# Side-chain swaps in a minibinder against a DUF47 family protein

The starting design is a 90-residue minibinder that rests its first and third helices, and a loop, against a helical surface of a DUF47 family protein from a Euryarchaeota archaeon.

Target sequence: MEGSRRDKINEHLARSASKLALYYEALDVGQVERLKEVLLGKTSLQARRIERRQRDLLRHATDEMVEACVMIGPDKVEKEVREILDKMPEIIVAKDQKKFLLNRLDRIEKEAERLRLKDEQKKLYHCETIAGVAKSVVFWDESLPLFSRLLSSLIE

Starting binder sequence: MKELTSSGERLQVLLQFIYYAHKKGGFRSFKSLEDFDEALEEFKEETGLDDEEFKEIKKFLKDWYKDFRKELKEFFGEDFDEDEEEEEEE

Predicted complex (target, then binder):
Amino acid sequence: MEGSRRDKINEHLARSASKLALYYEALDVGQVERLKEVLLGKTSLQARRIERRQRDLLRHATDEMVEACVMIGPDKVEKEVREILDKMPEIIVAKDQKKFLLNRLDRIEKEAERLRLKDEQKKLYHCETIAGVAKSVVFWDESLPLFSRLLSSLIE
Amino acid sequence: MKELTSSGERLQVLLQFIYYAHKKGGFRSFKSLEDFDEALEEFKEETGLDDEEFKEIKKFLKDWYKDFRKELKEFFGEDFDEDEEEEEEE
């Protein structure tokens, strides 16, 4: 029974990883297209289409992370995110950015109470906020993004 | 020999392989299944596992890549064609 639950959690994490892998491919193409826009001085329809698809891919990866977070428990996932974020070099995540993201996590309980969220809704809000924090770091180019590190940490 | 590693270990290998492939130029750089097989052999060498130990991991990654390749083609192939619908096929 517990093995089956772990298998479902890992399925969500695997689907999240697959969407993230596709997101990285789209990011590389998007960088090339943006370079073309700068060098050629004209708008690329391909660049805009890729940007829209990137948002969709990241949203799907985030949704899978939220599902995993609900099954694992938001307190444990938040703890992992905080540890990873705190240890990230300032070159990757600036000190002010870290404070902003940590403040979002600190405010989860207060915001859930303000919104009068019930038990299930509060849990979902908690997981969505965590995944949103993790997503905010994913756009950093060649660094190890928080999202990818979070996926790795949740296997253990 | 029927069972692979646990689902957690398979996920860990998948994440390691995705990272490895990204550092090697990404999955779009694989022009053929031969390119993928070469990358997979290089990845095996980094794990330090012998052929028998890596056999089930290899099958798992190949199965995953089969599905992933379809998504990759749909995302880039169909999307590019759709964006060109303006004028190219008069």
């Amino acid at each position: 029974m517990e093995g089956s639950r772990r298998d479902k959690i890992n399925e969500h994490l695997a689907r999240s990883a697959s969407k993230l892998a596709l997101y990285y491919e789209a990011l590389d193409v998007g960088q090339v297209e943006r370079l073309k826009e700068v060098l050629l001085g004209k708008t690329s329809l391909q660049a805009r289409r890729i940007e829209r698809r990137q948002r969709d891919l990241l949203r799907h990866a985030t949704d899978e992370m939220v599902e995993a977070c609900v099954m694992i428990g938001p307190d444990k996932v938040e703890k992992e995110v905080r540890e990873i974020l705190d240890k990230m070099p300032e070159i990757i995540v600036a000190k002010d950015q870290k404070k902003f993201l940590l403040n979002r996590l600190d405010r989860i309980e207060k915001e859930a109470e303000r919104l009068r969220l019930k038990d299930e809704q509060k849990k979902l809000y908690h997981c969505e906020t965590i995944a949103g924090v993790a997503k905010s770091v994913v756009f950093w180019d060649e660094s190890l993004p928080l999202f990818s590190r979070l996926l790795s940490s949740l296997i253990e | 020999m029927k069972e692979l590693t646990s689902s957690g270990e398979r996920l860990q290998v998948l994440l390691q392989f995705i990272y490895y492939a990204h550092k090697k130029g990404g999955f779009r750089s694989f022009k053929s299944l031969e390119d993928f097989d070469e990358a997979l052999e290089e990845f095996k060498e980094e794990t330090g596992l012998d052929d028998e130990e890596f056999k089930e991991i290899k099958k798992f990654l190949k199965d995953w890549y089969k599905d992933f390749r379809k998504e990759l083609k749909e995302f880039f192939g169909e999307d590019f064609d759709e964006d060109e619908e303006e004028e190219e096929e008069e």

On binder helix 1, Leu11, Leu15, Ile18 and His22 follow a track that includes target Leu13, Leu151, Ala17 and Tyr24. The binder's loop backbone at Phe27 and Arg28 hydrogen-bonds to target Glu25. Helix 3 lays Trp64, Phe68, Phe75 and Phe76 along the target from Ser18 to Val29, and forms salt bridges with target Lys19 and Arg53.

All structures and binding outcomes here are computed, and none is measured. Each design is made from, and compared with, the best so far, called the template. Swaps are always in the binder.

## 1. Position 12

The prediction for glutamate in place of Gln12 shows essentially no effect on binding. Glutamine rests against target Ile155, whereas glutamate only grazes target Ser152, suggesting that the original contact contributes little. The template keeps Gln12.

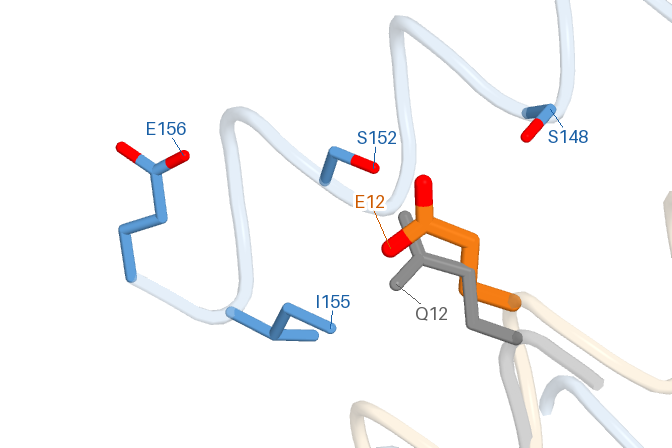
Glutamate (orange) in place of Gln12 (gray), with target Ser148, Ser152, Ile155 and Glu156 (blue). Here and below, any dashes link polar atoms that lie close in one sampled model; the description keeps to bonds found in a majority of the models.

## 2. Positions 11, 68 and 75

Threonine in place of Leu11, methionine in place of Phe68 and aspartate in place of Phe75 are expected to leave the complex about as stable. In a shifted pose, Thr11 hydrogen-bonds to the backbone of target Asn10, and Met68 keeps target Leu22 but loses Ala21. Asp75 trades aromatic packing for a salt bridge with target Arg53. New polar bonds may offset the lost packing. None of these swaps is kept.

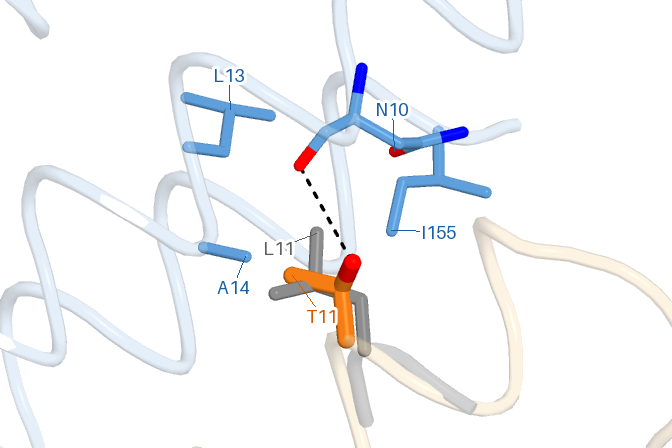
Threonine in place of Leu11, with target Asn10, Leu13, Ala14 and Ile155.

## 3. Position 80

In this model, lysine in place of Phe80 leaves the binder no better or worse at binding. The helix 3 ring only brushes target Val29 and Gln46, so little seems lost when lysine makes no lasting contact. The template stands.

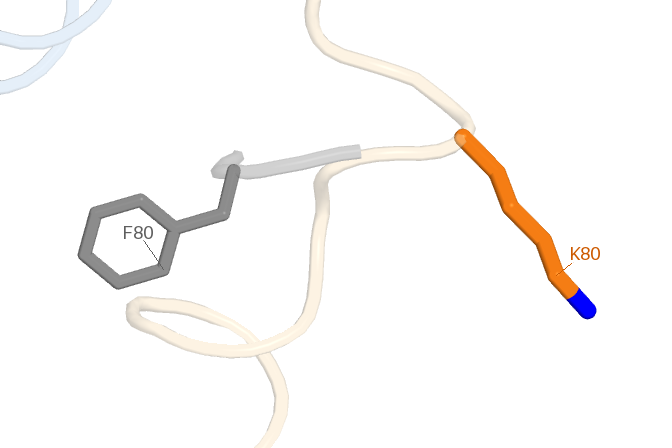
Lysine in place of Phe80, with the old binder overlaid on the new pose.

## 4. Position 81

No effect on affinity is expected from alanine in place of Asp81. Neither residue engages the target steadily from this helix 3 position, and the swap is dropped.

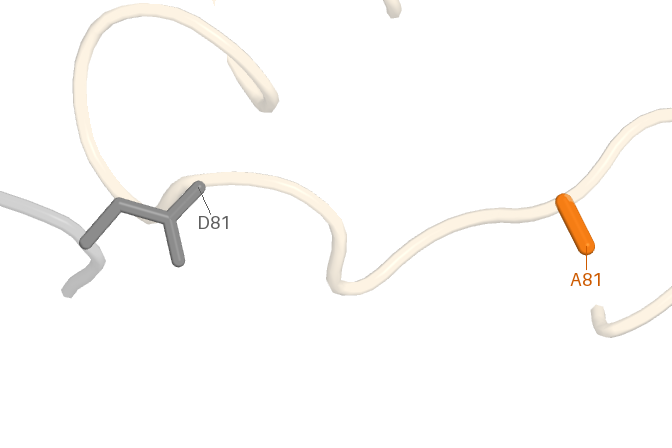
Alanine in place of Asp81, with the old binder overlaid on the new pose.

## 5. Position 81

With serine in place of Asp81, the binder's predicted hold is essentially unchanged. Serine also finds no steady target partner, so the negative charge appears dispensable. The template stays as it is.

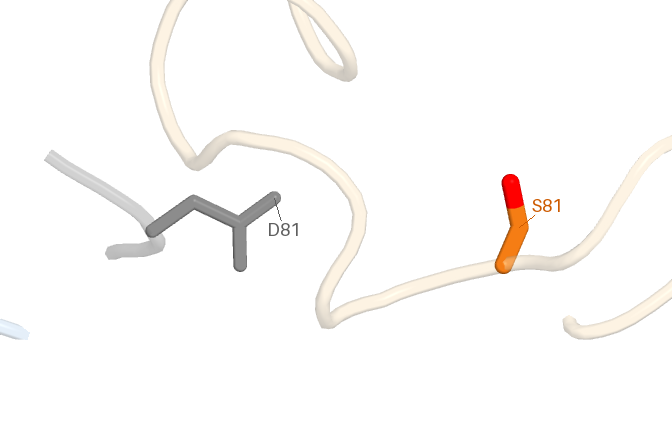
Serine in place of Asp81, with the old binder overlaid on the new pose.

## 6. Position 83

If the binder acquires isoleucine in place of Asp83, the modelled complex is about as stable as before. Helix 3 loses a glancing contact with target Gln46, while binder Leu15 picks up target Ile155. The swap is not kept.

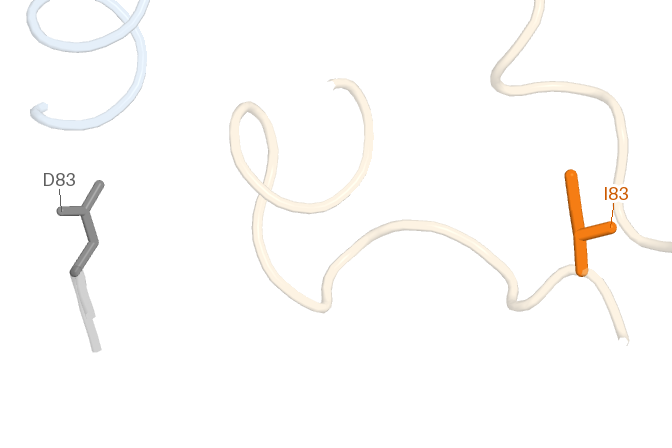
Isoleucine in place of Asp83, with the old binder overlaid on the new pose.

## 7. Positions 15, 27 and 81

For aspartate in place of Leu15, glutamate in place of Phe27 and phenylalanine in place of Asp81, the predicted effect on binding is unfavorable. No reliable pose emerges. In the template, which is retained, Leu15 meets target Leu151 and Phe27 lies against target Glu25. Burying one carboxylate and setting another beside an acid could both be costly, though neither is tested alone.

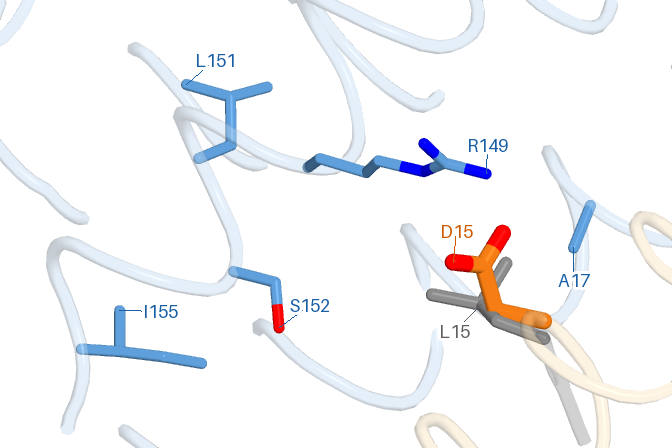
Aspartate in place of Leu15, with target Ala17, Leu151, Ser152 and Ile155.

## 8. Positions 5, 11 and 15

Serine in place of Thr5, methionine in place of Leu11 and phenylalanine in place of Leu15 are expected to strengthen the complex. The binder resettles, and position 15 moves from target Leu151 and Ser152 to Ala17 and Leu20. Met11 retains only target Leu13, and loop position 5 stays off the interface.

Binder Leu14, Trp64 and Phe68 gain contact with target Ala17, Ala21 and Ser18, respectively, while binder Ser7 loses its hydrogen bond to target Asp7. Better nonpolar packing is a plausible cause, but no single swap can be credited. This design becomes the template.

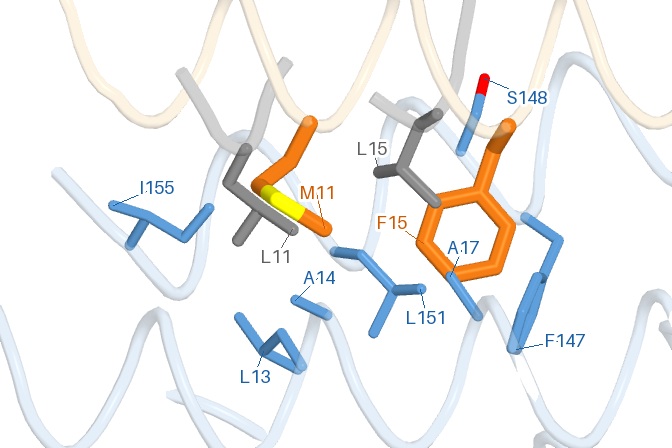
Phenylalanine in place of Leu15 and methionine in place of Leu11, with target Leu13, Ala14, Ala17 and Leu151.

## 9. Position 68

In this model, isoleucine in place of Phe68 leaves the binder worse at binding. Isoleucine keeps target Ser18 and Leu22 but misses Ala21, and binder Phe15 parts from target Leu20. The shorter, branched side chain may fit poorly. Losing target Ala21 may not be the whole reason, since methionine also loses it in design 2. Phe68 stays.

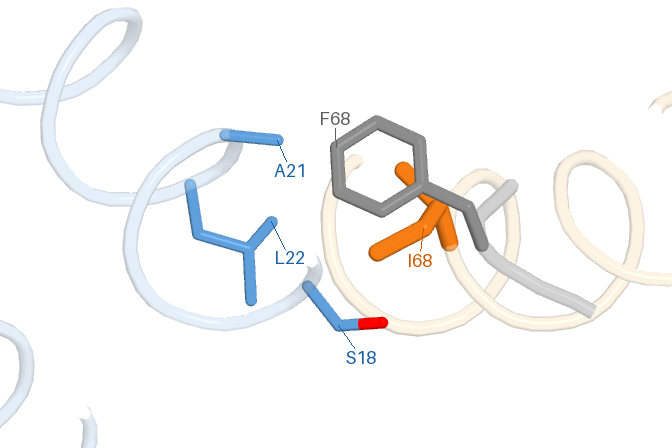
Isoleucine in place of Phe68, with target Ser18, Ala21 and Leu22.

## 10. Position 22

The computed effect on affinity of methionine in place of His22 is detrimental. Histidine lies against target Tyr24, whereas methionine turns to target Glu25. The pose moves, separating binder Leu14 and Phe15 from target Ala17 and Leu20 and breaking the backbone hydrogen bond of binder Arg28. The histidine ring may help keep helix 1 in register, and it is retained.

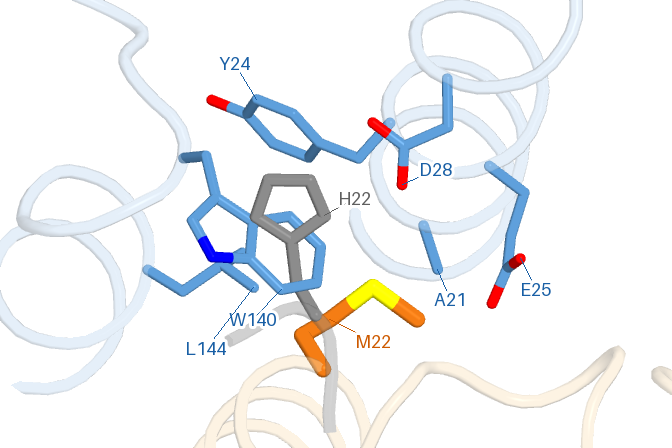
Methionine in place of His22, with target Tyr24, Glu25 and Trp140.

## 11. Positions 18, 68 and 75

With tryptophan in place of Ile18, serine in place of Phe68 and leucine in place of Phe75, the predicted hold is far weaker. The binder cannot be placed with confidence. Tryptophan may crowd target Ala17 and Ala21, where isoleucine fits, while the other swaps remove rings that cover target Leu22. The template is unchanged.

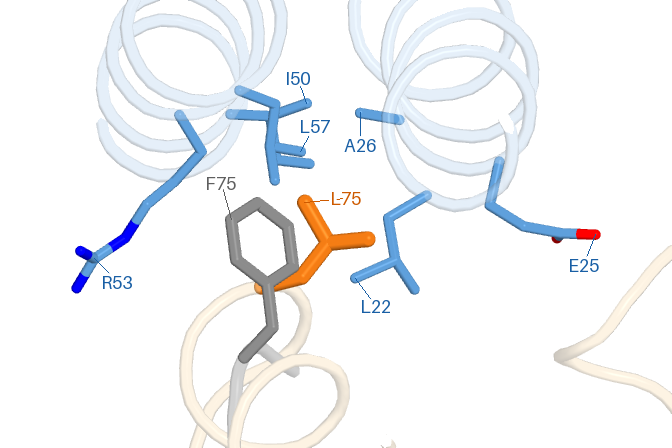
Leucine in place of Phe75, with target Leu22, Ala26, Ile50, Arg53 and Leu57.

## 12. Positions 18, 19 and 28

If the binder acquires leucine in place of Ile18, histidine in place of Tyr19 and tyrosine in place of Arg28, the modelled complex is far less stable. In the template, Ile18 covers target Ala17 and Ala21, Tyr19 skims target Asp141 and Glu142, and Arg28 engages target Glu25. Without a dependable new pose, the cause is unresolved. All are dropped.

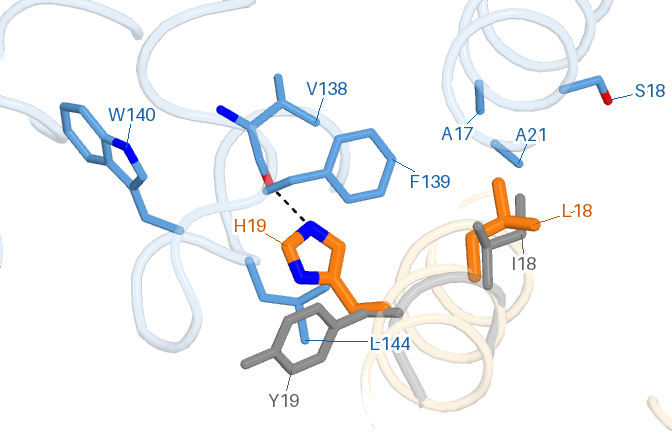
Histidine in place of Tyr19 and leucine in place of Ile18, with target Ala17, Ala21, Trp140 and Leu144.

## 13. Position 64

The prediction for threonine in place of Trp64 is strongly unfavorable for binding, and the pose becomes uncertain. Tryptophan both hydrogen-bonds to target Ser18 and covers target Ala21, a span threonine is probably too short to match. Trp64 stays.

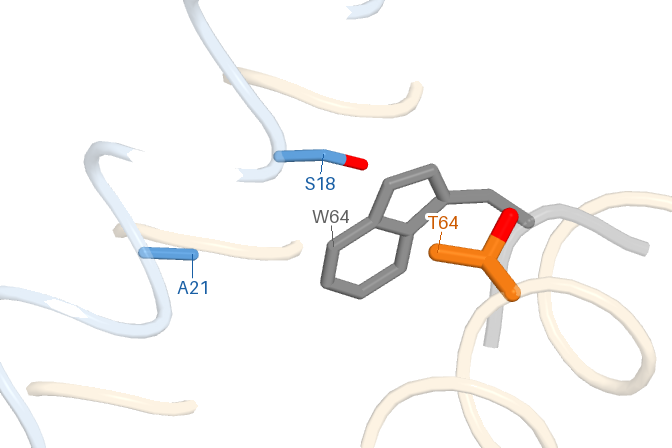
Threonine in place of Trp64, with target Ser18 and Ala21.

## 14. Positions 15, 19 and 27

Isoleucine in place of Phe15, lysine in place of Tyr19 and asparagine in place of Phe27 are expected to weaken the complex greatly. No convincing pose remains. Removing rings from target Ala17 and Leu20 (binder Phe15) and target Ala21 (binder Phe27) may strip too much nonpolar surface, though the effects cannot be separated. The template stands.

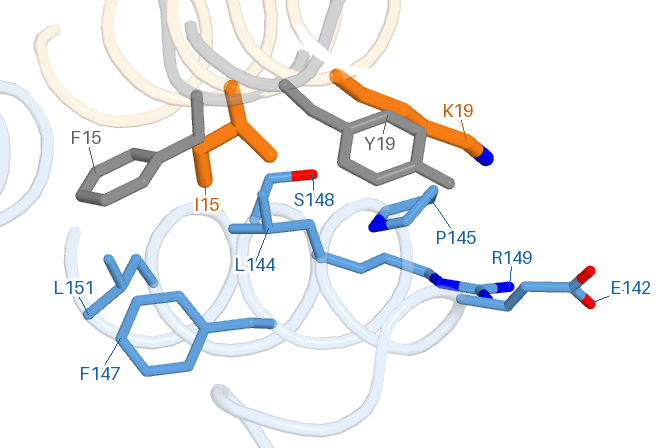
Isoleucine in place of Phe15 and lysine in place of Tyr19, overlaid on the template's pose, with target Glu142, Leu144, Phe147 and Leu151.

## 15. Position 3

In this model, lysine in place of Glu3 leaves the binder far better at binding. Neither loop residue touches the target steadily, but the pose adjusts and binder Phe15 gains target Leu13. The charge reversal might act at a distance, but the contacts do not explain so large a gain. This design becomes the template.

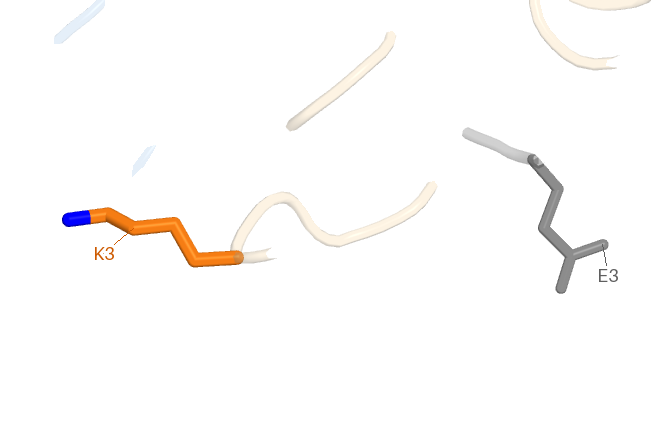
Lysine in place of Glu3, with the old binder overlaid on the new pose.

## 16. Position 9

No effect on affinity is expected from asparagine in place of Glu9. Although on helix 1, neither residue has a lasting target contact. Glu9 stays.

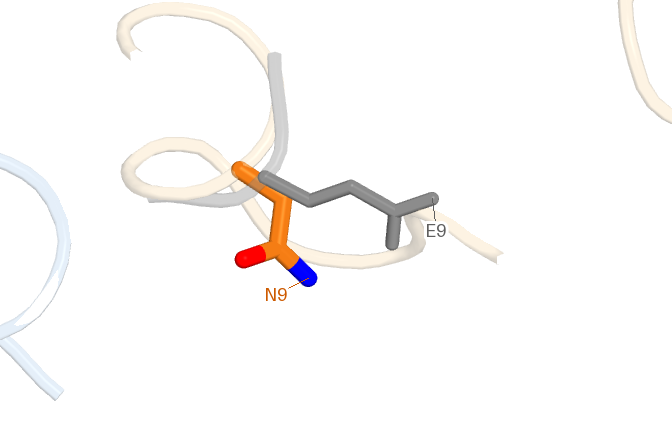
Asparagine in place of Glu9.

## 17. Positions 12, 22 and 75

With threonine in place of Gln12, leucine in place of His22 and glutamine in place of Phe75, the predicted hold is far weaker. Thr12 hydrogen-bonds to target Ser152 but gives up Ser153, and the new leucine still meets target Tyr24. Gln75 keeps target Arg53 but loses target Leu22 and Leu57, while binder Phe15 leaves target Leu13 and Leu20. Lost nonpolar packing may outweigh the polar gains, which include a salt bridge from binder Arg28 to target Asp28. The template is retained.

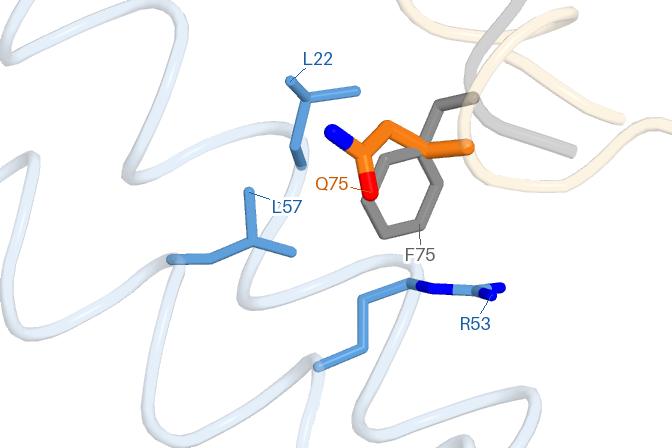
Glutamine in place of Phe75, with target Leu22, Arg53 and Leu57.

## 18. Position 16

If the binder acquires phenylalanine in place of Gln16, the modelled complex is far less stable. Glutamine on helix 1 lies against target Arg149, whereas the ring finds no steady partner. This charged edge may prefer a flexible polar neighbor. Gln16 stays.

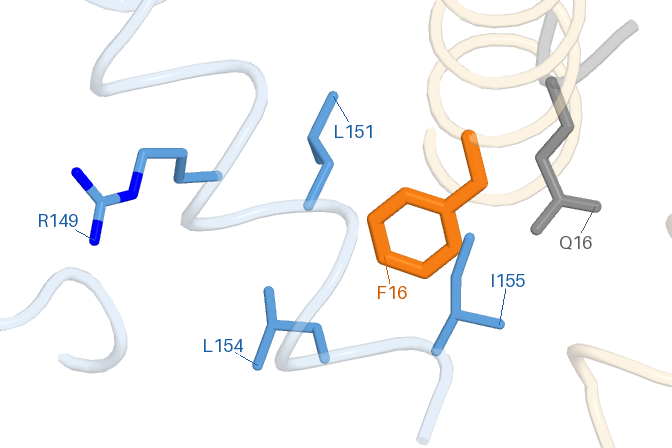
Phenylalanine in place of Gln16, with target Arg149, Leu151, Leu154 and Ile155.

## Final design and target preferences

Design 15 is the best overall and is predicted to bind far better than the start. It carries Lys3, Ser5, Met11 and Phe15, and its interface is modelled with confidence.

Final binder sequence: MKKLSSSGERMQVLFQFIYYAHKKGGFRSFKSLEDFDEALEEFKEETGLDDEEFKEIKKFLKDWYKDFRKELKEFFGEDFDEDEEEEEEE

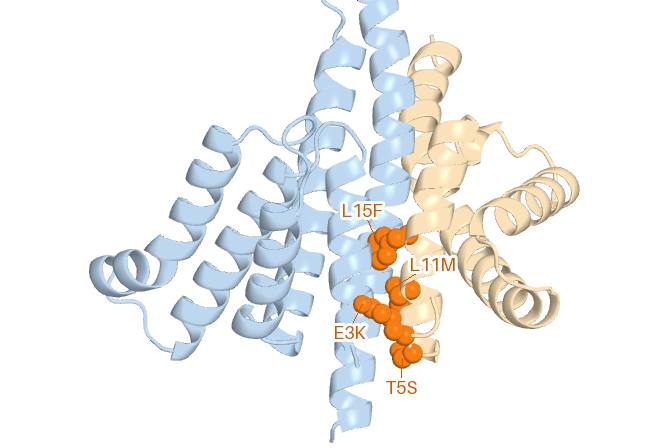
The final complex, with the target pale blue, the binder pale orange and side chains that differ from the start as orange spheres.

The predictions favor broad nonpolar coverage of the target helix from Leu13 to Val29. On binder helix 1, Met11, Leu14, Phe15 and Ile18 supply it, and several designs with weaker predicted binding lose the contact between Phe15 and target Leu20. On helix 3, large rings at Trp64 and Phe68 are supported by single swaps, while the case for Phe75 is mixed and rests on combined ones.

Around this core, the predictions favor binder His22 against target Tyr24 and polar binder Gln16 beside target Arg149. The final model also keeps the loop's backbone bonds to target Glu25 and a salt bridge from binder Glu71 to target Lys19. Lysine is preferred to glutamate at binder position 3, while positions 9, 80, 81 and 83 tolerate the single swaps tried. The changes to avoid in the binder are smaller branched side chains at 64 or 68, methionine at 22, phenylalanine at 16 and, less certainly, acids at 15 or 27 and added bulk at 18.